Minibinder mutations against a sulfurtransferase

The target is a sulfurtransferase from Pseudomonadota.

Target sequence: MFAMLMGLKSIAPNELHGRIGQGGLTVVDVNARHSWLRARVPGAINLPPDIEAAMLPADQAAPLVFYCSNPLCRKAPQAARKAEKLGYADVRVMSAGITGWVGAHLPVESGEGAG

Starting binder sequence: SNAALDAELLMTYRQMLPLLQTMSKAEIRENYDFMKSAFRRYRKKNGGTPEYRAMAPHVEDLLRVMKRKL

The predicted pose of the binder on its target:
């Protein structure tokens, strides 16, 4: 909801899951570190919502997906908007969040990892 | 596309209703104020488009549900 009202592109959990398998996608979890450690989209990196260009791929054509906890969470839309202002051309929000990902019975990663 | 928009609205609606039942009044107030302000700006930019006509009833329903809980 918030992504669409802010003019941001969104992506559903099942579509994101299919796209992760293709490679070349950067998935950014903007939840707190403890949440990311407990359950995250496979391969997702953990960044604060107040992102900076140095935290993102240098190639601004690289596709980015941001998510946080649920559809009422504003952190991911706000981070995605900032990524667009930094010049990233392909930015989307998984509005369902990690809650929607888990609710769709999609696989999660846990524990310490890259990111 | 309008089909992708409709699917996103349905998914968001199905997730939001249970969340509202567990949220505090303070959390509902914050979401209500933000959504109301975001919708006002969206309407100003997109009023009269098919996308606005598809989205507006759902946003207005959610705002009414939130306000009733406040």

All structures here are modeled, and the effects on binding are estimates drawn from them, with no experimental test.

What does M66W do in the binder's third helix? It is predicted to weaken binding, so the starting design remains the incumbent, the best design so far. Methionine only grazes target L72, while tryptophan rests against it, but binder L9 loses contact with target M1. The bulky ring may gain its contact at the expense of the fit elsewhere.

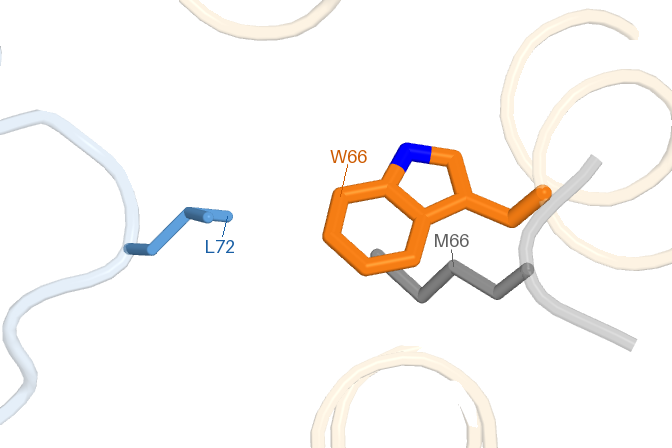
M66W beside target L72, with the old side chain in gray, the new one in orange and the target in blue. In every panel, a dashed line is a polar contact in that particular model; the description keeps to bonds found in a majority of the models.

How does a mutant with M11F in the first helix and A54I in the third fare? It is predicted to bind more tightly and becomes the incumbent. Binder M11 has no consistent partner, whereas F11 lies against target P13, A96 and G100. Position 54 makes no lasting target contact either way. Binder L5 and T12 lose their contacts with target M4 and M1, respectively, and binder E8 loses its hydrogen bond to target S95. A flat ring covering small residues plausibly explains the gain, though the two mutations are not tested separately.

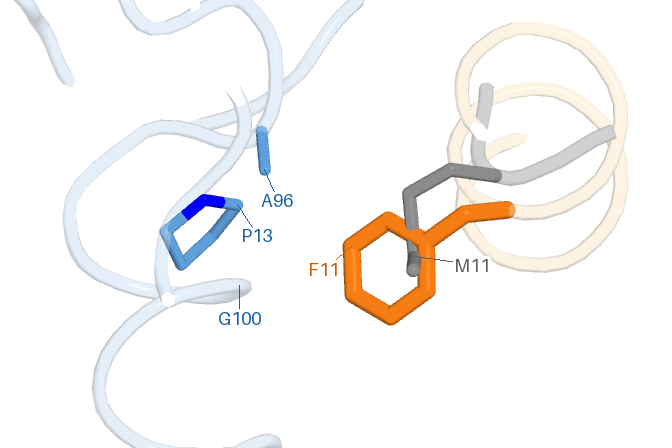
M11F with target P13, A96 and G100.

What follows from A38S in the second helix? Predicted binding is essentially unchanged, and the incumbent stays. Serine touches target L5 just as alanine does, although binder V59 loses its contact with that leucine. The position appears to accept either small side chain.

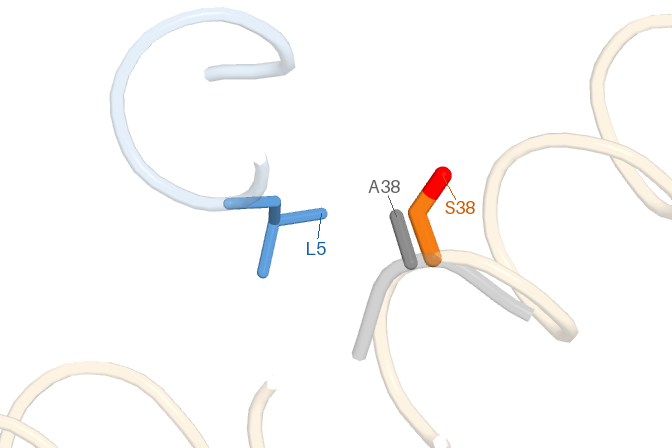
A38S next to target L5.

What is the effect of Q15Y in the first helix? The predicted effect is negative, so glutamine is kept. Binder Q15 sits against target P71 and A96 and hydrogen-bonds to the A96 backbone. Tyrosine keeps P71 but trades A96 for target G100 and G103, bonding to the G103 backbone instead. Even with contacts gained elsewhere, this seems a poor substitute for the bond to A96.

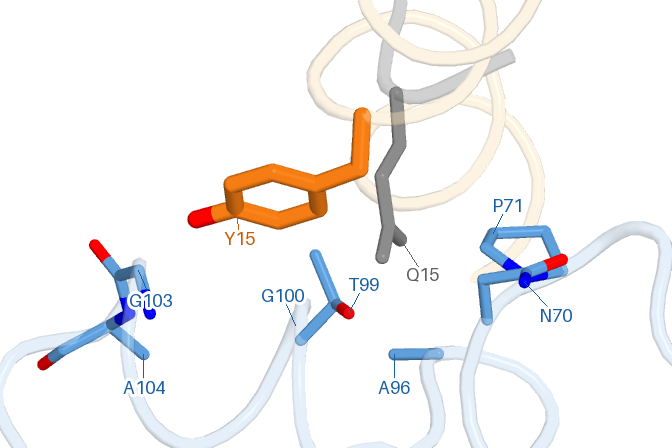
Q15Y among target residues including P71, A96, G100 and G103.

What happens when E30D shortens an acidic side chain in the second helix? The mutation is computed to be favorable and is carried forward. Both acids form a salt bridge with target R74, and aspartate does so without glutamate's additional packing against it. The shorter chain may give up less freedom of movement in pairing with arginine, but the contacts alone do not explain the gain.

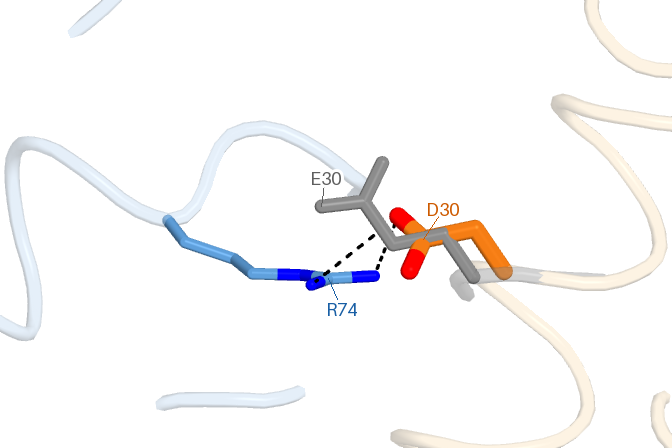
E30D beside target R74.

How does E8Q, in the first helix, compare? This mutant is predicted to bind more weakly and is set aside. In the incumbent, binder E8 hydrogen-bonds to target S10. Glutamine has nearly the same shape but no charge, and it only skims target S10, I11 and A12. A carboxylate may be the better partner for this loop.

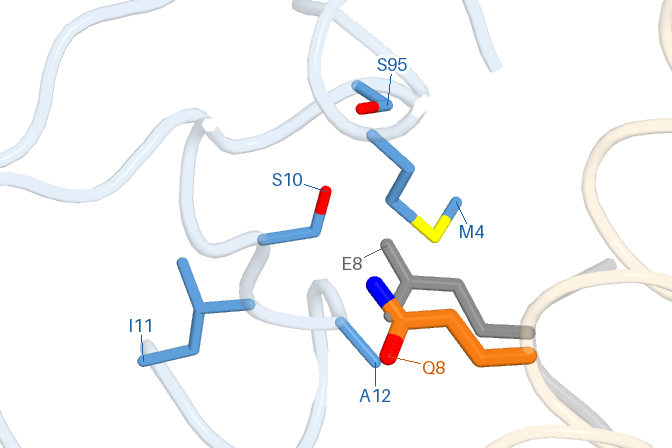
E8Q with target M4, S10, I11, A12 and S95.

And a hydrophobic residue at the same position, E8L? Its predicted effect is negative, and E8 stays. Leucine makes nonpolar contacts with target M4 and A12, but its side chain cannot hydrogen-bond to target S10. Binder T12 also parts from target S95. The added packing apparently does not repay these losses.

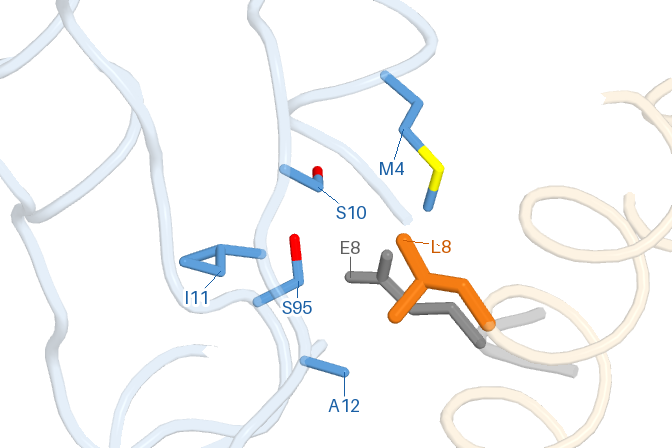
E8L near target M4, S10, A12 and S95.

What does reversing the charge with E8K do? It is predicted to weaken binding greatly, so the incumbent holds. Lysine still hydrogen-bonds to target S10, yet binder F11 loses target A96 and G100, and binder T12 exchanges target P71 for M1. A bond to S10 is evidently not sufficient: the longer, positive side chain may unsettle the neighboring turn of the helix.

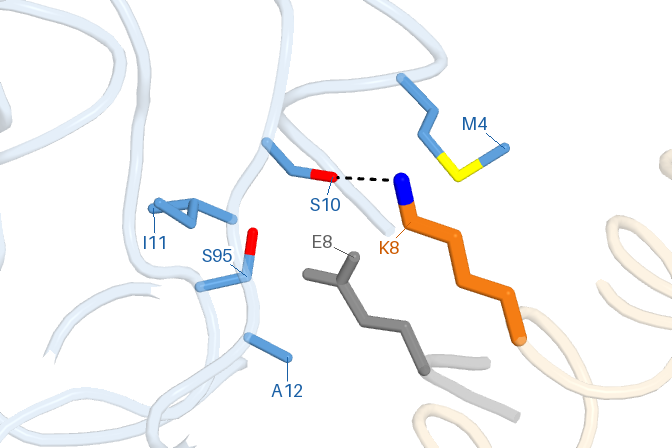
E8K with target S10 and the nearby M4, I11, A12 and S95.

What comes of pairing L9R in the first helix with Y42L in the second? The pair is computed to be strongly unfavorable, and neither is kept. Binder L9 touches target M1 and M4, while arginine retains only M4. Leucine at 42 still meets target L5, but binder A38 no longer does, and binder Q15 loses a hydrogen bond that it makes to target T99 in the incumbent. A charge among methionines is a plausible cause, although the smaller residue at 42 could share the blame.

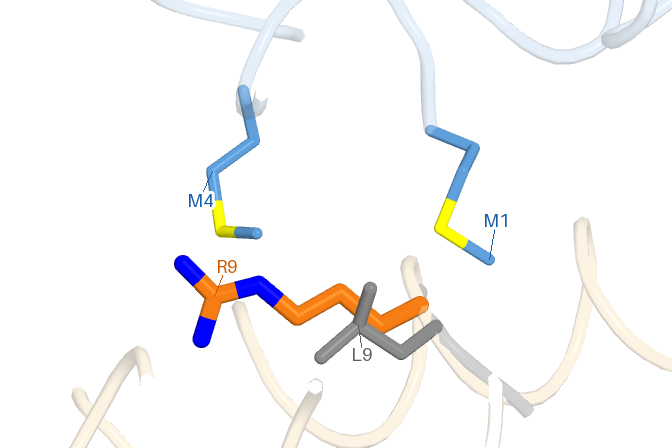
L9R beside target M1 and M4.

How does the third helix respond to M55H? The mutant is predicted to bind more weakly, and methionine remains. Binder M55 spans target M4 and L5, whereas histidine reaches only M4. Farther away, binder F11 loses target G100, and binder Q15 loses its bond to target T99. A rigid, polar ring probably suits this hydrophobic patch less well than a flexible, nonpolar chain.

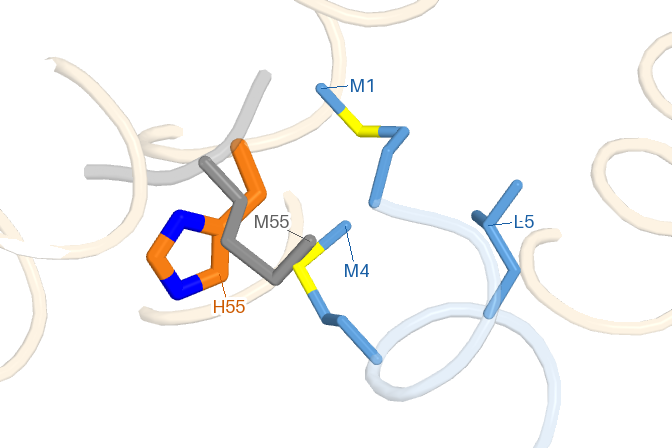
M55H with target M1, M4 and L5.

What about two aromatics, Q15F in the first helix and V59Y in the third? Their predicted effect is strongly negative, leaving the incumbent in place. F15 lies against target G100 and G103, giving up glutamine's contact with target P71 and its hydrogen bonds to A96 and T99. Y59 keeps valine's contact with target L5 and adds M1, while binder L9 and T12 both lose contacts. The missing hydrogen bonds likely matter, but the cost cannot be divided between the mutations.

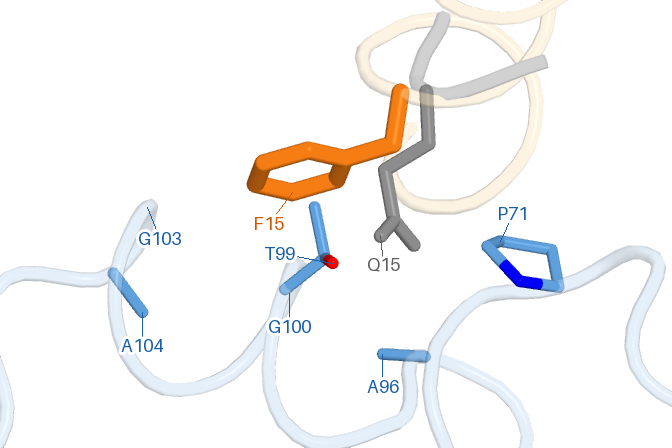
Q15F among target P71, A96, T99, G100, G103 and A104.

How do E8M and Q15I behave together in the first helix? They are predicted to weaken binding and are dropped. Methionine rests against target S10 and A12, and isoleucine against target P71, T99 and G100. Both therefore stay in contact, but the hydrogen bonds to target S10, A96 and T99 disappear. This suggests that covering these sites is worth less than pairing with their polar groups.

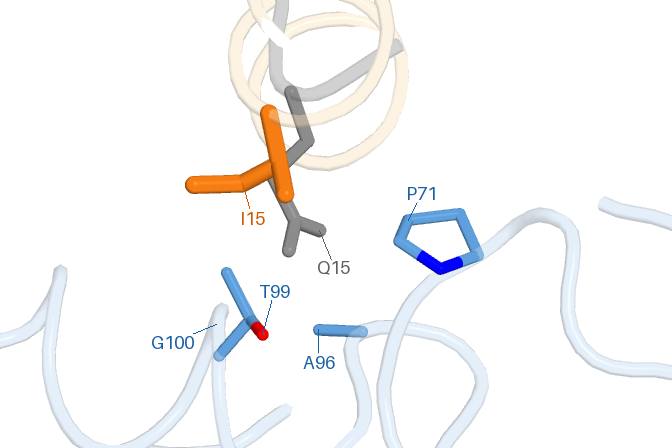
Q15I with target P71, A96, T99 and G100.

What happens when L19A makes a first-helix side chain smaller? The mutant is predicted to bind much more weakly, so leucine stays. Binder L19 nestles against target N70 and L72, which alanine hardly reaches. Binder F11 and T12 also lose contacts, and binder Q15 loses its bond to the target A96 backbone. Leucine's bulk may help seat the whole helix, a role that a new contact between binder L20 and target L72 does not seem to fill.

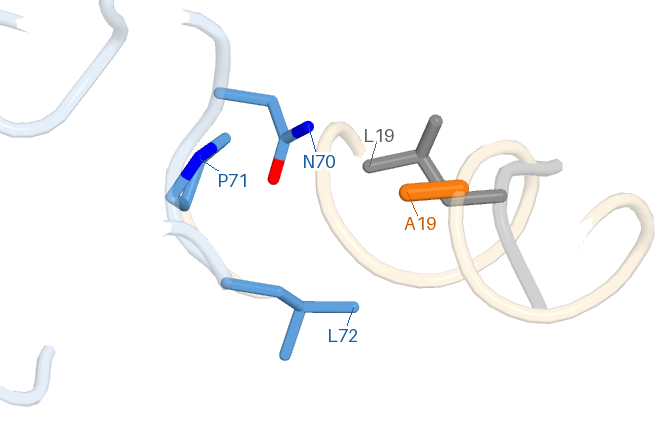
L19A beside target N70, P71 and L72.

What does F11I, also in the first helix, change? It is computed to be unfavorable, and F11 is retained. Phenylalanine covers target A96 and G100, while isoleucine finds no stable partner. The shorter, branched chain seemingly cannot span the gap. Since binder I54 is present in both designs, this comparison supports a contribution from the ring itself.

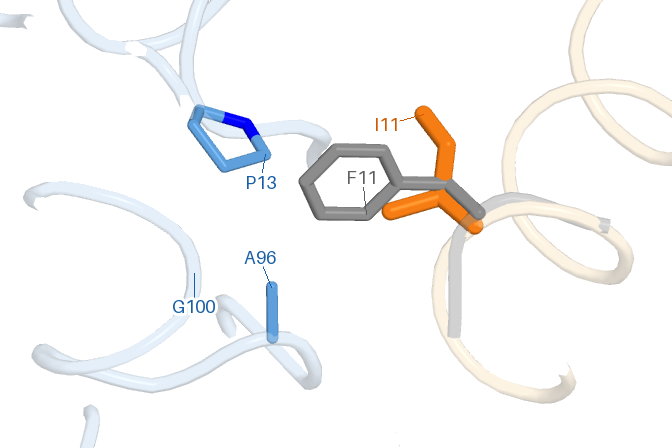
F11I with target P13, A96 and G100.

What is the result of adding a hydroxyl in the second helix with F34Y? The predicted effect is about neutral, and the incumbent keeps phenylalanine. Either ring lies against target F2 and R74, which may explain the tolerance. Binder L19 loses target L72 and binder V59 loses target L5, with no evident net cost.

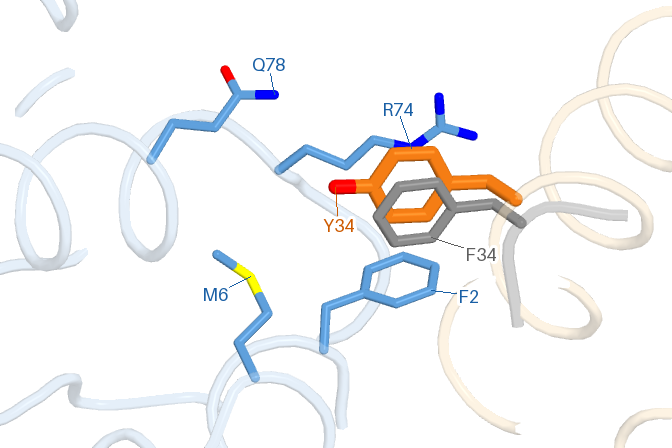
F34Y among target F2, M6, R74 and Q78.

How does H58Y in the third helix fare? It is predicted to strengthen binding greatly, and this mutant becomes the incumbent. The local contacts do not explain why, since histidine and tyrosine both only brush target M1. Elsewhere, binder E8 gains contact with target A12, binder L20 with target L72, and binder F34 with target M6. Tyrosine may act indirectly, by changing how the helices sit.

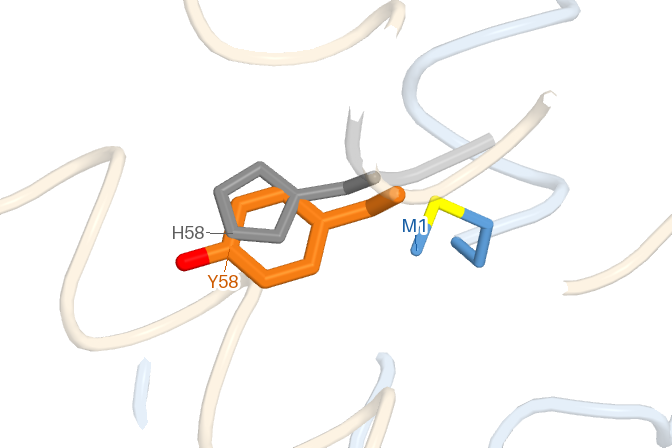
H58Y near target M1.

What if two acids become tyrosines, through E8Y in the first helix and D30Y in the second? The combination is computed to be highly unfavorable and is not adopted. Y8 gives up the bond to target S10 but contacts target I11, A12, P13 and S95, and hydrogen-bonds to the backbone of I11, S95 and A96. Y30 touches target R74 without aspartate's salt bridge or backbone hydrogen bond. Losing that charge pair may outweigh the new contacts, although neither mutation is tested alone.

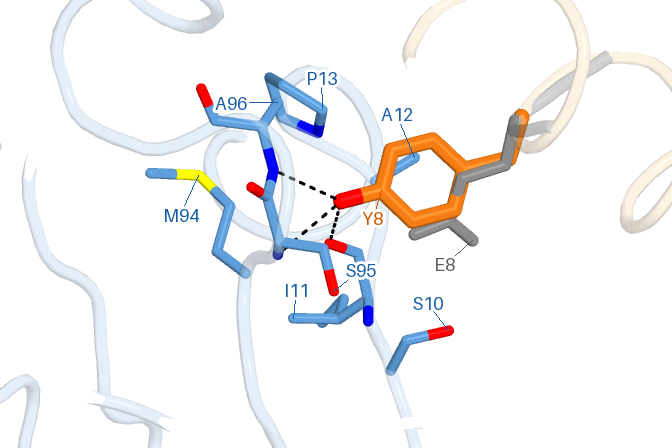
E8Y among target residues including S10, I11, P13, S95 and A96.

What do N31E in the second helix and M55L in the third do together? Their predicted effect is negative, and the incumbent is unchanged. E31 replaces asparagine's hydrogen bond to target R74 with a salt bridge and also touches target L72. L55 keeps target M4 and L5 and adds F2. Meanwhile binder L9 and T12 gain target F2, but L9 loses target M1, and T12 loses target S95 and A96. Locally attractive changes may thus displace the first helix, and either mutation could be responsible.

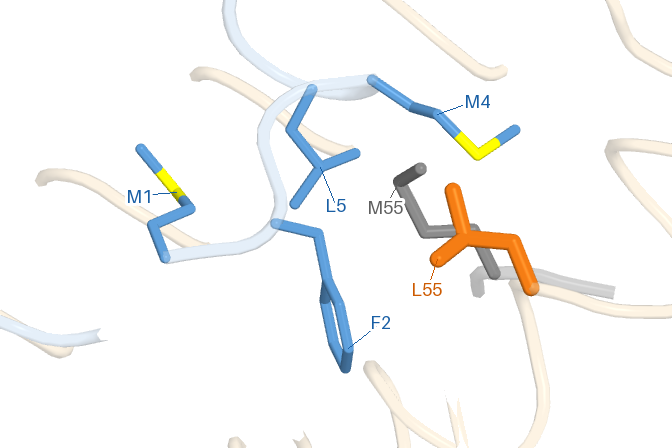
M55L with target M1, F2, M4 and L5.

The best design overall carries M11F, E30D, A54I and H58Y. It is predicted to bind far more tightly than the starting design, and its interface is modeled with confidence.

Final binder sequence: SNAALDAELLFTYRQMLPLLQTMSKAEIRDNYDFMKSAFRRYRKKNGGTPEYRIMAPYVEDLLRVMKRKL

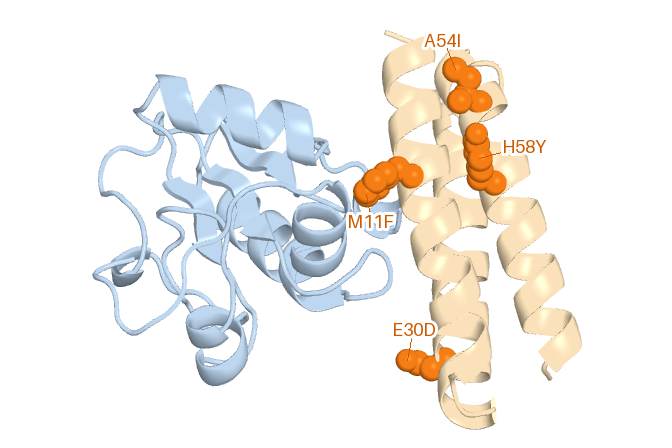
The final complex, with the target in pale blue, the binder in pale orange and the side chains that differ from the start as orange spheres.

What, then, does this target want from a binder? The predictions favor hydrophobic coverage of two areas. Target M1, F2, M4, L5 and M6 are met by binder L9, F34, M35, A38, F39, Y42, M55 and V59. The target loop from N70 to L72 is met by binder M16, L19, L20 and M23, with leucine's bulk strongly preferred to alanine at 19. Phenylalanine at binder position 11 extends the coverage over target A96 and G100, and tyrosine at 58 is strongly favored despite little direct contact. Serine at 38 and tyrosine at 34 are tolerated.

Around this packing, the predictions favor particular polar partners: glutamate at binder position 8 for target S10, glutamine at 15 for target T99 and the A96 backbone, and aspartate at 30, alongside N31, for target R74. They argue against neutralizing or reversing the charge at binder position 8, against histidine at 55 and against tryptophan at 66. Aromatic or nonpolar residues at 15, arginine at 9 and loss of the acid at 30 also look unfavorable, though most of that evidence comes from paired mutations. In these models, a new contact often fails to pay when it displaces an established hydrogen bond or salt bridge.